Biochemist: This site on a Bacteroidales phage protein mixes greasy and aromatic side chains on its strands with many acidic ones, some in loops. How does a nanobody cover the nonpolar patches without burying charges unpartnered? Here are the sequences, numbered sequentially rather than by an antibody scheme.

Target: MEEKKFNVQKRCEEIHAQYGTSEMANYRIQLMCDKIENRAFEAGRKSVLESIPELKWKDEDRRGDEENYIEESYSLTPFGDYSILKWYTPTDITLYFNGEHFKSGITSVQQAKQEANEDYKKRIKQVLGL

Starting nanobody: EVQLVESGGGLVQPGGSLRLSCTTSTSLSSIVRVGWYRQAPGKQRELVASITSEGKIYYADSMKGRFTISRDNARNTVFLEMNNLTTEDTAVYYCNAYVFTPNPRLEEYWGQGTQVTVSS

The predicted pose of the binder on its target:
Amino acid sequence: MEEKKFNVQKRCEEIHAQYGTSEMANYRIQLMCDKIENRAFEAGRKSVLESIPELKWKDEDRRGDEENYIEESYSLTPFGDYSILKWYTPTDITLYFNGEHFKSGITSVQQAKQEANEDYKKRIKQVLGL
Amino acid sequence: EVQLVESGGGLVQPGGSLRLSCTTSTSLSSIVRVGWYRQAPGKQRELVASITSEGKIYYADSMKGRFTISRDNARNTVFLEMNNLTTEDTAVYYCNAYVFTPNPRLEEYWGQGTQVTVSS
Repeated sequence: MEEKKFNVQKRCEEIHAQYGTSEMANYRIQLMCDKIENRAFEAGRKSVLESIPELKWKDEDRRGDEENYIEESYSLTPFGDYSILKWYTPTDITLYFNGEHFKSGITSVQQAKQEANEDYKKRIKQVLGL
Repeated sequence: EVQLVESGGGLVQPGGSLRLSCTTSTSLSSIVRVGWYRQAPGKQRELVASITSEGKIYYADSMKGRFTISRDNARNTVFLEMNNLTTEDTAVYYCNAYVFTPNPRLEEYWGQGTQVTVSS
């Protein structure tokens, strides 16, 4: 039985042409797609979707004065950057993508990370034609 | 680098009103949050009001009902309307902004401040 092979690099190039003015974005998308293909191949019969890694986050310490405390978590991706801001006055957790509001009213930083992971997987599915 | 320029301060009698403006050198839609702070002589700087890029507004308890924050995205300006002023409102008022930079870092900017003096 012959498995259908995904040409992730060609698909990334097509998306790149659609969005593409940045040489850095092109390079980063190509690297990401190559990495996903390699992980799926190494996993044998696991689906490409199961091989998509979760986002990696950098969590910054609390900063600001007593009335302006803020914590930031962020994750860099070739599609753009996810940022999570936790304000303490008033208490608020908000998720941003490429500096623009994505979702507010989030109950925890962990839930915000989960929301970002789901969006990231959605963008990978779109690039891969799934 | 983002620049913030405050204006609208001045001398006013008790019971009077002033409108402060904070004009930003970048689009308000790319500024995460704009805050108005004040510092009276011998006191710590305190948050008065803030507004986020999605329009969420906060007022410190002592300012509720007297102060109104708003924004005009077309003019890149955030306003603080101050009504029923008392001598306790005398302070330097500062505009503050949090902005995402080209890398995903969050940076903070301050204006130079505008003096508000309430006296009879």

Structural biologist: That is the balance each edit faces. All structures and effects on binding here are computed by a model, not measured.

Biochemist: What does Phe100His do in the nanobody's CDR3?

Structural biologist: It makes a poorer predicted binder than the starting design, which remains the incumbent. Phenylalanine lies against the target's Ser83, Leu85, Tyr96 and Gly99, while histidine keeps only Tyr96 and Gly99. A smaller, more polar ring probably covers this patch less well.

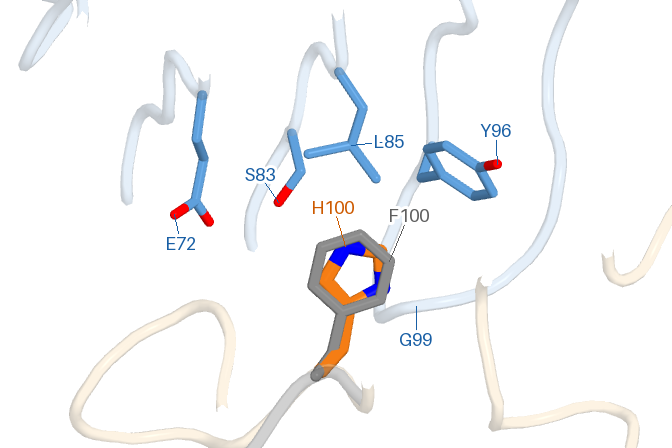
Phe100His is shown near Ser83, Leu85, Tyr96 and Gly99, with the old side chain gray, the new one orange and target residues blue. The close-ups each come from a single predicted structure, whose polar contacts are dashed; the text follows the consensus of the predictions, so the two can differ.

Biochemist: And Ser53Glu, in CDR2?

Structural biologist: That variant is a poorer predicted binder. Serine only grazes the target's Tyr96 and His101, whereas glutamate hydrogen-bonds to Tyr96. However, the nanobody's Leu106 and Glu108 lose hydrogen bonds to the target's Arg63 and Asn68, which may outweigh the gains.

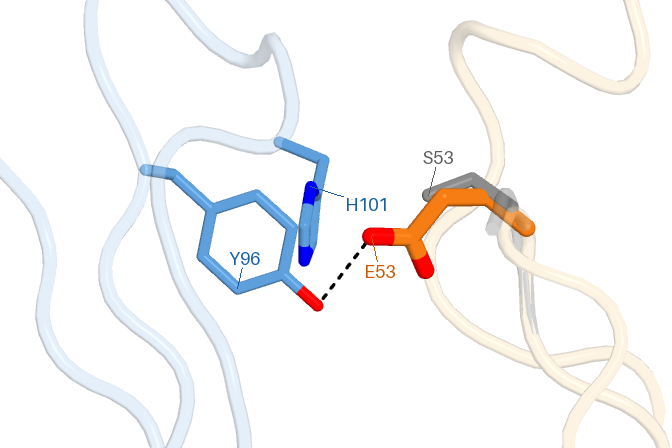
Ser53Glu is shown with the target's Tyr96 and His101.

Biochemist: What about Ser53Phe with Lys56Ile, both in CDR2?

Structural biologist: Together they give a poorer predicted binder. Phenylalanine rests on the target's His101 and isoleucine on its Pro90 and Asp92, but the lysine's salt bridge to Asp92 disappears. Leaving that acid beside a hydrocarbon could be costly, though the edits cannot be judged separately.

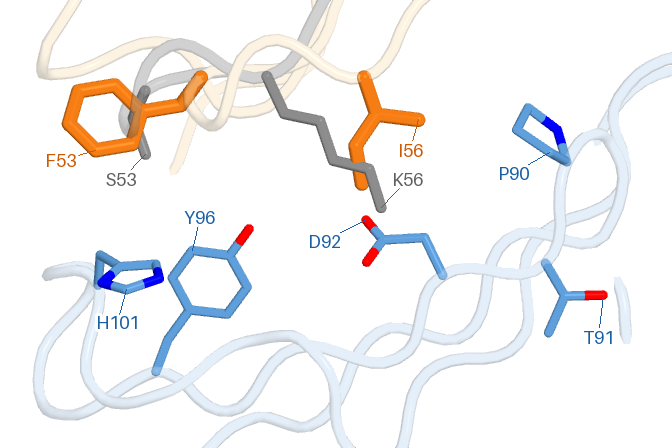
Ser53Phe and Lys56Ile appear with the target's Pro90, Asp92 and His101.

Biochemist: Suppose CDR3 takes Phe100Leu and Leu106Met.

Structural biologist: The result is a poorer predicted binder. Leucine reaches the same target residues as Phe100 did. Methionine keeps the target's Leu85, but gives up packing against Arg63 and Ile70 and backbone hydrogen bonds to Arg63 and Glu72. The loop may sit less snugly, through either edit or both.

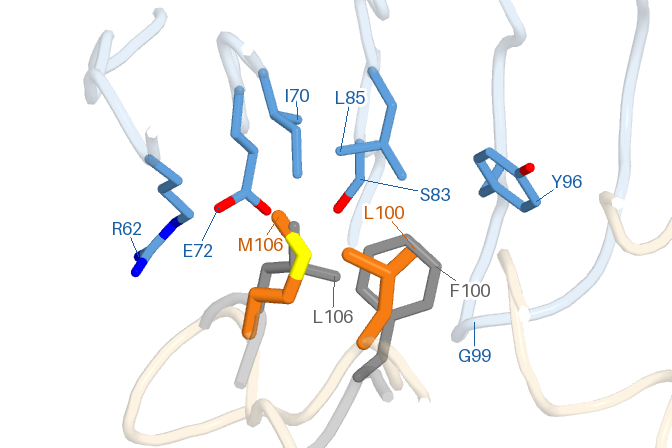
Phe100Leu and Leu106Met are shown near the target's Ile70, Glu72, Leu85 and Tyr96.

Biochemist: How do Thr101Asn and Pro102Ser fare in the same loop?

Structural biologist: This variant is a better predicted binder and becomes the incumbent, so both edits carry forward. Neither new residue holds a steady target contact, and the old proline only brushed the target's Asp81. Nearby, the nanobody's Pro104 gains a backbone hydrogen bond to the target's Ser83, and its Arg105 forms a salt bridge with Glu60. I infer that the pair lets the loop settle differently.

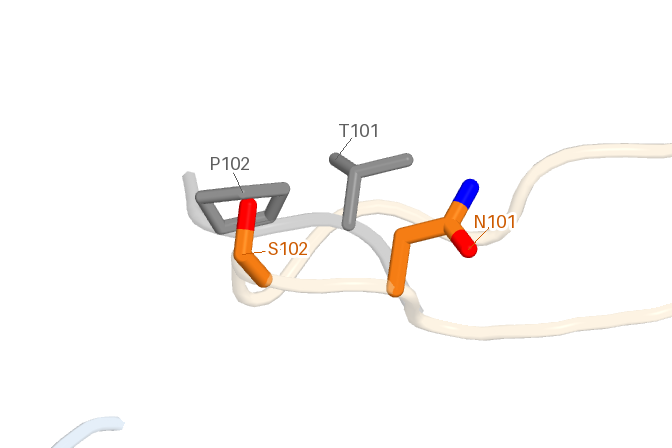
Thr101Asn and Pro102Ser are shown, with no target residue close enough to draw.

Biochemist: What happens to that CDR3 arginine with Arg105Tyr?

Structural biologist: We get a poorer predicted binder than the new incumbent. Tyrosine still leans on the target's Tyr74, but cannot form the salt bridge to Glu60. The positive charge seems useful, even though it lies near the target's Arg62.

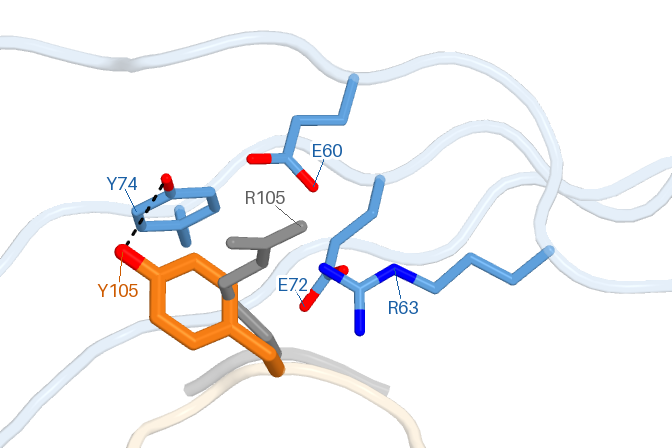
Arg105Tyr appears with the target's Glu60, Glu72 and Tyr74.

Biochemist: And Arg105Gly?

Structural biologist: That is a far poorer predicted binder. Glycine loses both the salt bridge and the packing on the target's Tyr74, and the neighboring Pro104 loses its bond to the target's Ser83. Compared with tyrosine, this suggests that bulk matters as well as charge, although glycine may also loosen the loop.

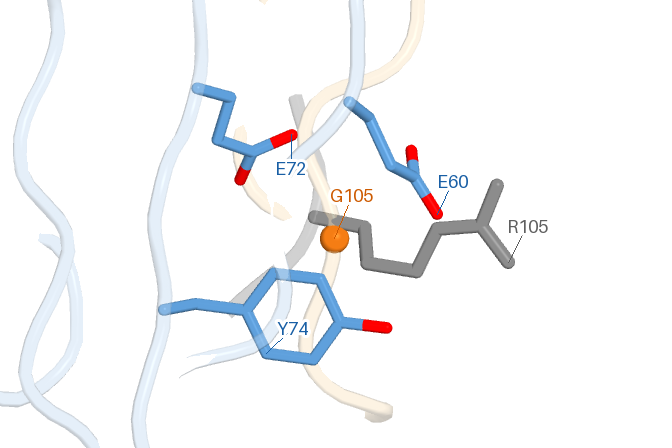
Arg105Gly is shown beside the target's Glu60, Glu72 and Tyr74.

Biochemist: Back in CDR2, what does Glu54Phe do?

Structural biologist: It yields a poorer predicted binder. Glutamate touches the target's His101, and phenylalanine extends that contact to Thr94 and Ser104. Meanwhile, CDR3 loses its hold on the target's Ser83 backbone-mediated bond and its Tyr74 packing. Perhaps accommodating the ring unsettles the other loop.

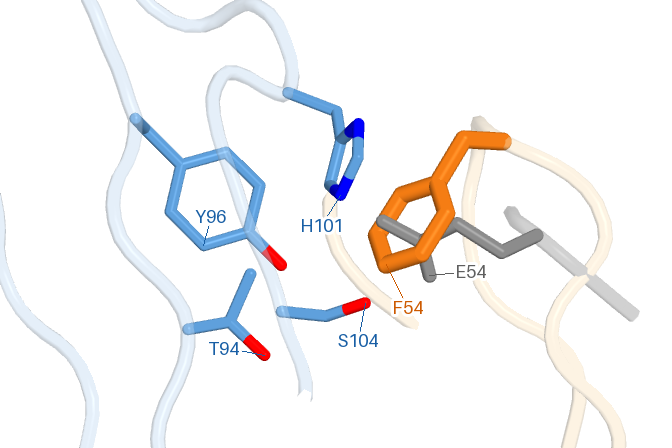
Glu54Phe appears with the target's Thr94, His101 and Ser104.

Biochemist: What about adding a hydroxyl in CDR3, with Phe100Tyr?

Structural biologist: The tyrosine variant is a poorer predicted binder. Its ring meets the same target residues, so the local contacts do not explain the drop. The hydroxyl gains no hydrogen bond and may be costly to shield from water, consistent with histidine also faring poorly here.

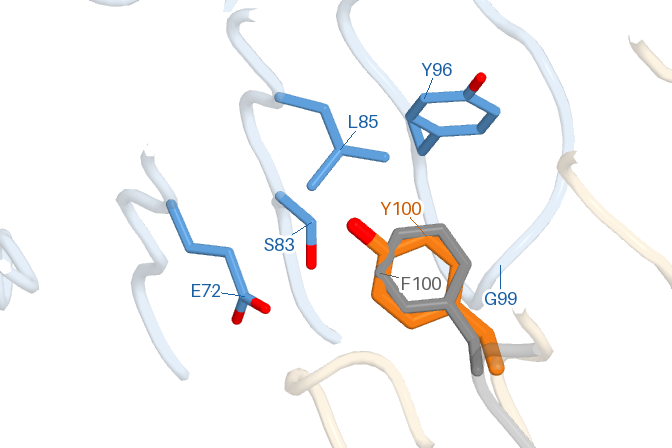
Phe100Tyr is shown among the target's Ser83, Leu85, Tyr96 and Gly99.

Biochemist: Take Tyr98Ile and Phe100Ser together, both in CDR3.

Structural biologist: They make a far poorer predicted binder, with no reliable placement on the target. In the incumbent, Tyr98 hydrogen-bonds to the target's Asn68 and lies against Ile70 and Trp87, while Phe100 covers the patch around Leu85. Removing both rings plausibly strips away too much nonpolar surface.

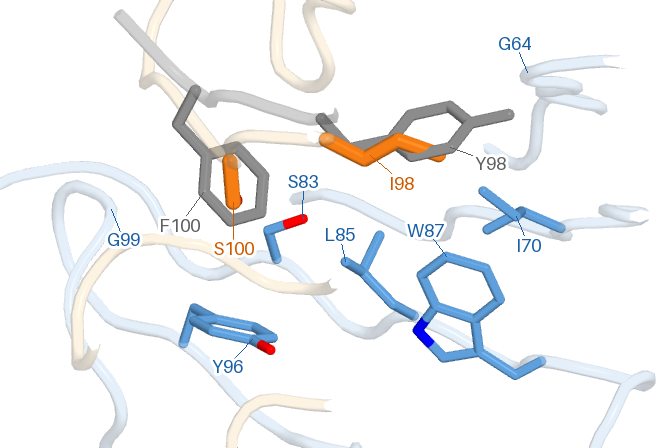
Tyr98Ile and Phe100Ser appear with the target's Ile70, Leu85, Trp87 and Tyr96.

Biochemist: How about Arg33Ser in CDR1 with Glu108Asp in CDR3?

Structural biologist: This is a far poorer predicted binder, and its binding orientation is uncertain. Arg33 had rested on the target's Trp87 and hydrogen-bonded to the Thr89 backbone, a reach that serine lacks. Glu108 hardly touched the target, so I suspect the arginine's loss, but no variant isolates it.

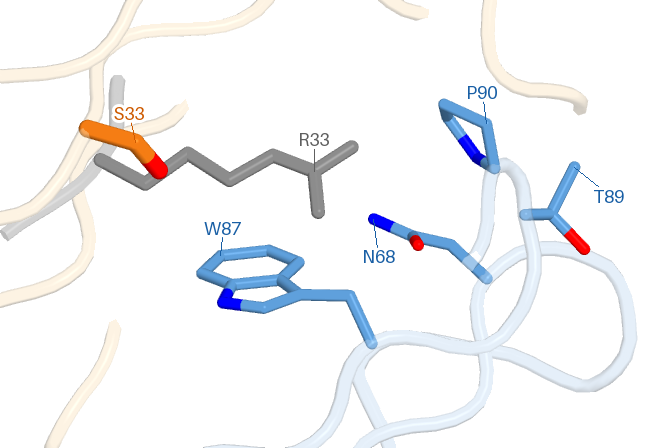
Arg33Ser is shown near the target's Asn68, Trp87 and Thr89.

Biochemist: And Tyr58Phe in CDR2 with Tyr98Leu in CDR3?

Structural biologist: The combination is a poorer predicted binder. Phe58 preserves the packing on the target's Thr89 and Pro90, but Leu98 loses Asn68 and only skims Ile70 and Trp87. The nanobody's Arg33 and framework Leu47 also lose hydrogen bonds. Shrinking residue 98 looks the likelier cause, though both edits may contribute.

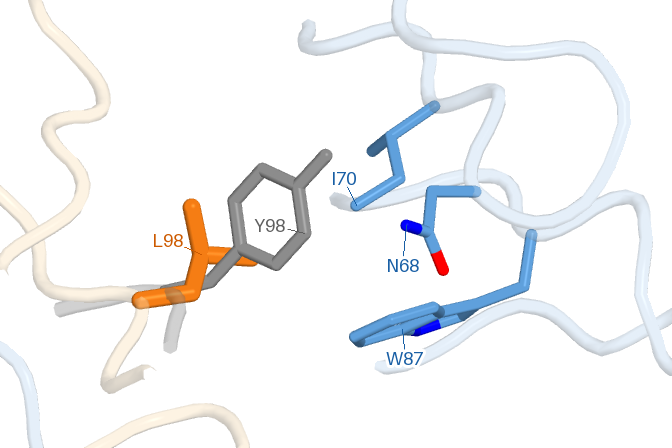
Tyr98Leu appears with the target's Asn68, Ile70 and Trp87.

Biochemist: What does Pro104Asn do in CDR3?

Structural biologist: It produces a better predicted binder and carries forward in the new incumbent. Proline lay against the target's Tyr74, Leu76 and Asp81. Asparagine hydrogen-bonds to Asp81, touches Asn98 and keeps the backbone bond to Ser83. Next door, the nanobody's Arg105 adds a salt bridge to the target's Glu72 and a hydrogen bond to Tyr74. An amide can donate hydrogen bonds where proline cannot, and these gains apparently outweigh a lost bond between the nanobody's Tyr98 and the target's Asn68.

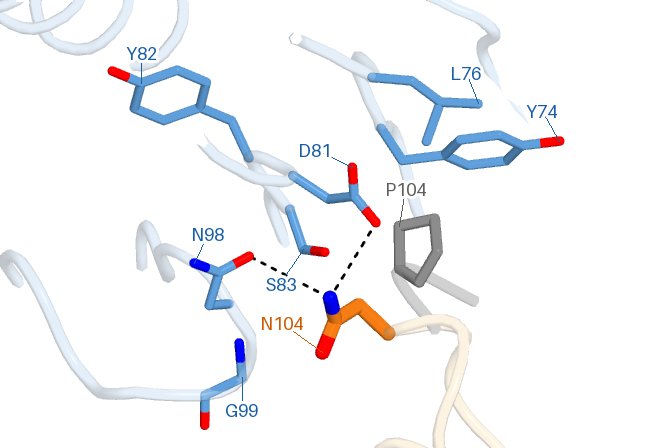
Pro104Asn is shown with the target's Tyr74, Asp81, Ser83 and Asn98.

Biochemist: What if that loop then takes Phe100Leu and Arg105Lys?

Structural biologist: The variant is a far poorer predicted binder, for which no dependable arrangement emerges. Leucine stays nonpolar but lacks the flat ring. Lysine stays positive but lacks the broad guanidinium group, which probably helps arginine engage the target's Glu60, Glu72 and Tyr74 together. Either change could be responsible.

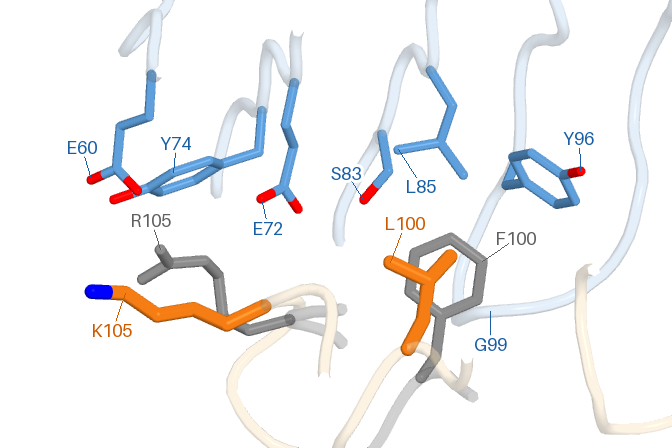
Phe100Leu and Arg105Lys appear with the target's Glu60, Glu72, Tyr74, Leu85 and Tyr96.

Biochemist: And Lys56Thr in CDR2 with Arg105Ser in CDR3?

Structural biologist: A far poorer predicted binder results, again without a trustworthy position on the target. Lys56 had paired with the target's Asp92 and bonded to the Thr91 backbone, while Arg105 paired with Glu60 and Glu72. Short, neutral side chains cannot replace those salt bridges, which likely matters, though each edit's share is unknown.

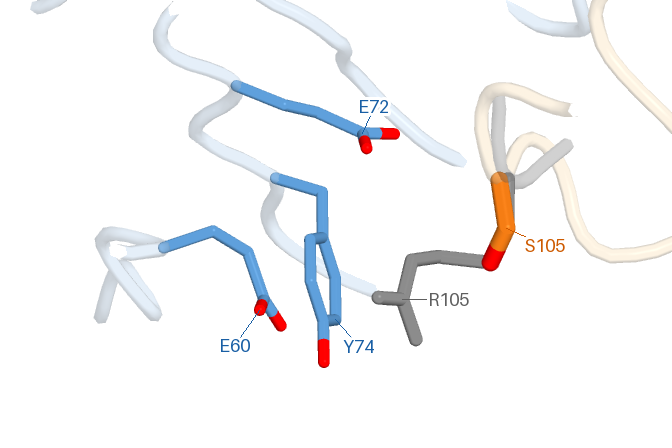
Arg105Ser is shown near the target's Glu60, Glu72 and Tyr74, with the variant laid onto the earlier design's pose.

Biochemist: Which design comes out best overall?

Structural biologist: The one carrying Thr101Asn, Pro102Ser and Pro104Asn. It is a far better predicted binder than the start, and its interface is modelled with confidence.

Final nanobody: EVQLVESGGGLVQPGGSLRLSCTTSTSLSSIVRVGWYRQAPGKQRELVASITSEGKIYYADSMKGRFTISRDNARNTVFLEMNNLTTEDTAVYYCNAYVFNSNNRLEEYWGQGTQVTVSS

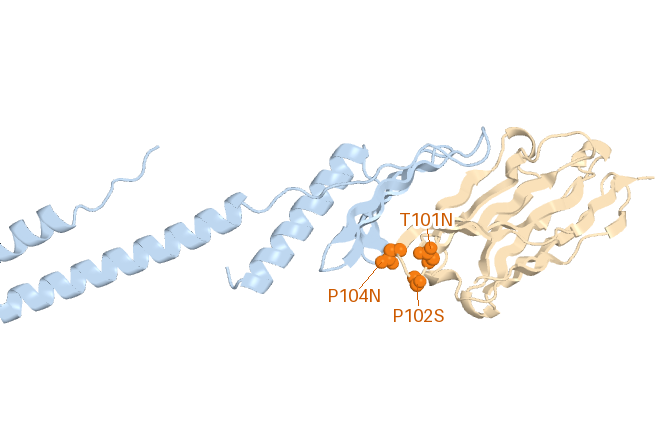
The whole final complex is shown with the target pale blue, the nanobody pale orange and side chains that differ from the start as orange spheres.

Biochemist: So what does this target want from a binder?

Structural biologist: The predictions favor a nonpolar center with well-matched polar groups around it, supplied largely by CDR3. Nanobody position 100 suits phenylalanine, over the target's Leu85 and Tyr96. Position 105 suits arginine, reaching the target's Glu60, Glu72 and Tyr74, and position 104 suits asparagine, donating to Asp81. Asparagine and serine at nanobody positions 101 and 102 are favored as a pair, probably through loop shape.

With less certainty, since they changed only alongside other edits, the predictions favor keeping Tyr98 and Arg33 against the target's Trp87, Leu106 against its Leu85, and Lys56 beside its Asp92. They argue against polar rings at position 100, removing the positive charges that meet target acids, and enlarging CDR2 positions 53 and 54, where added local contacts bring no predicted benefit.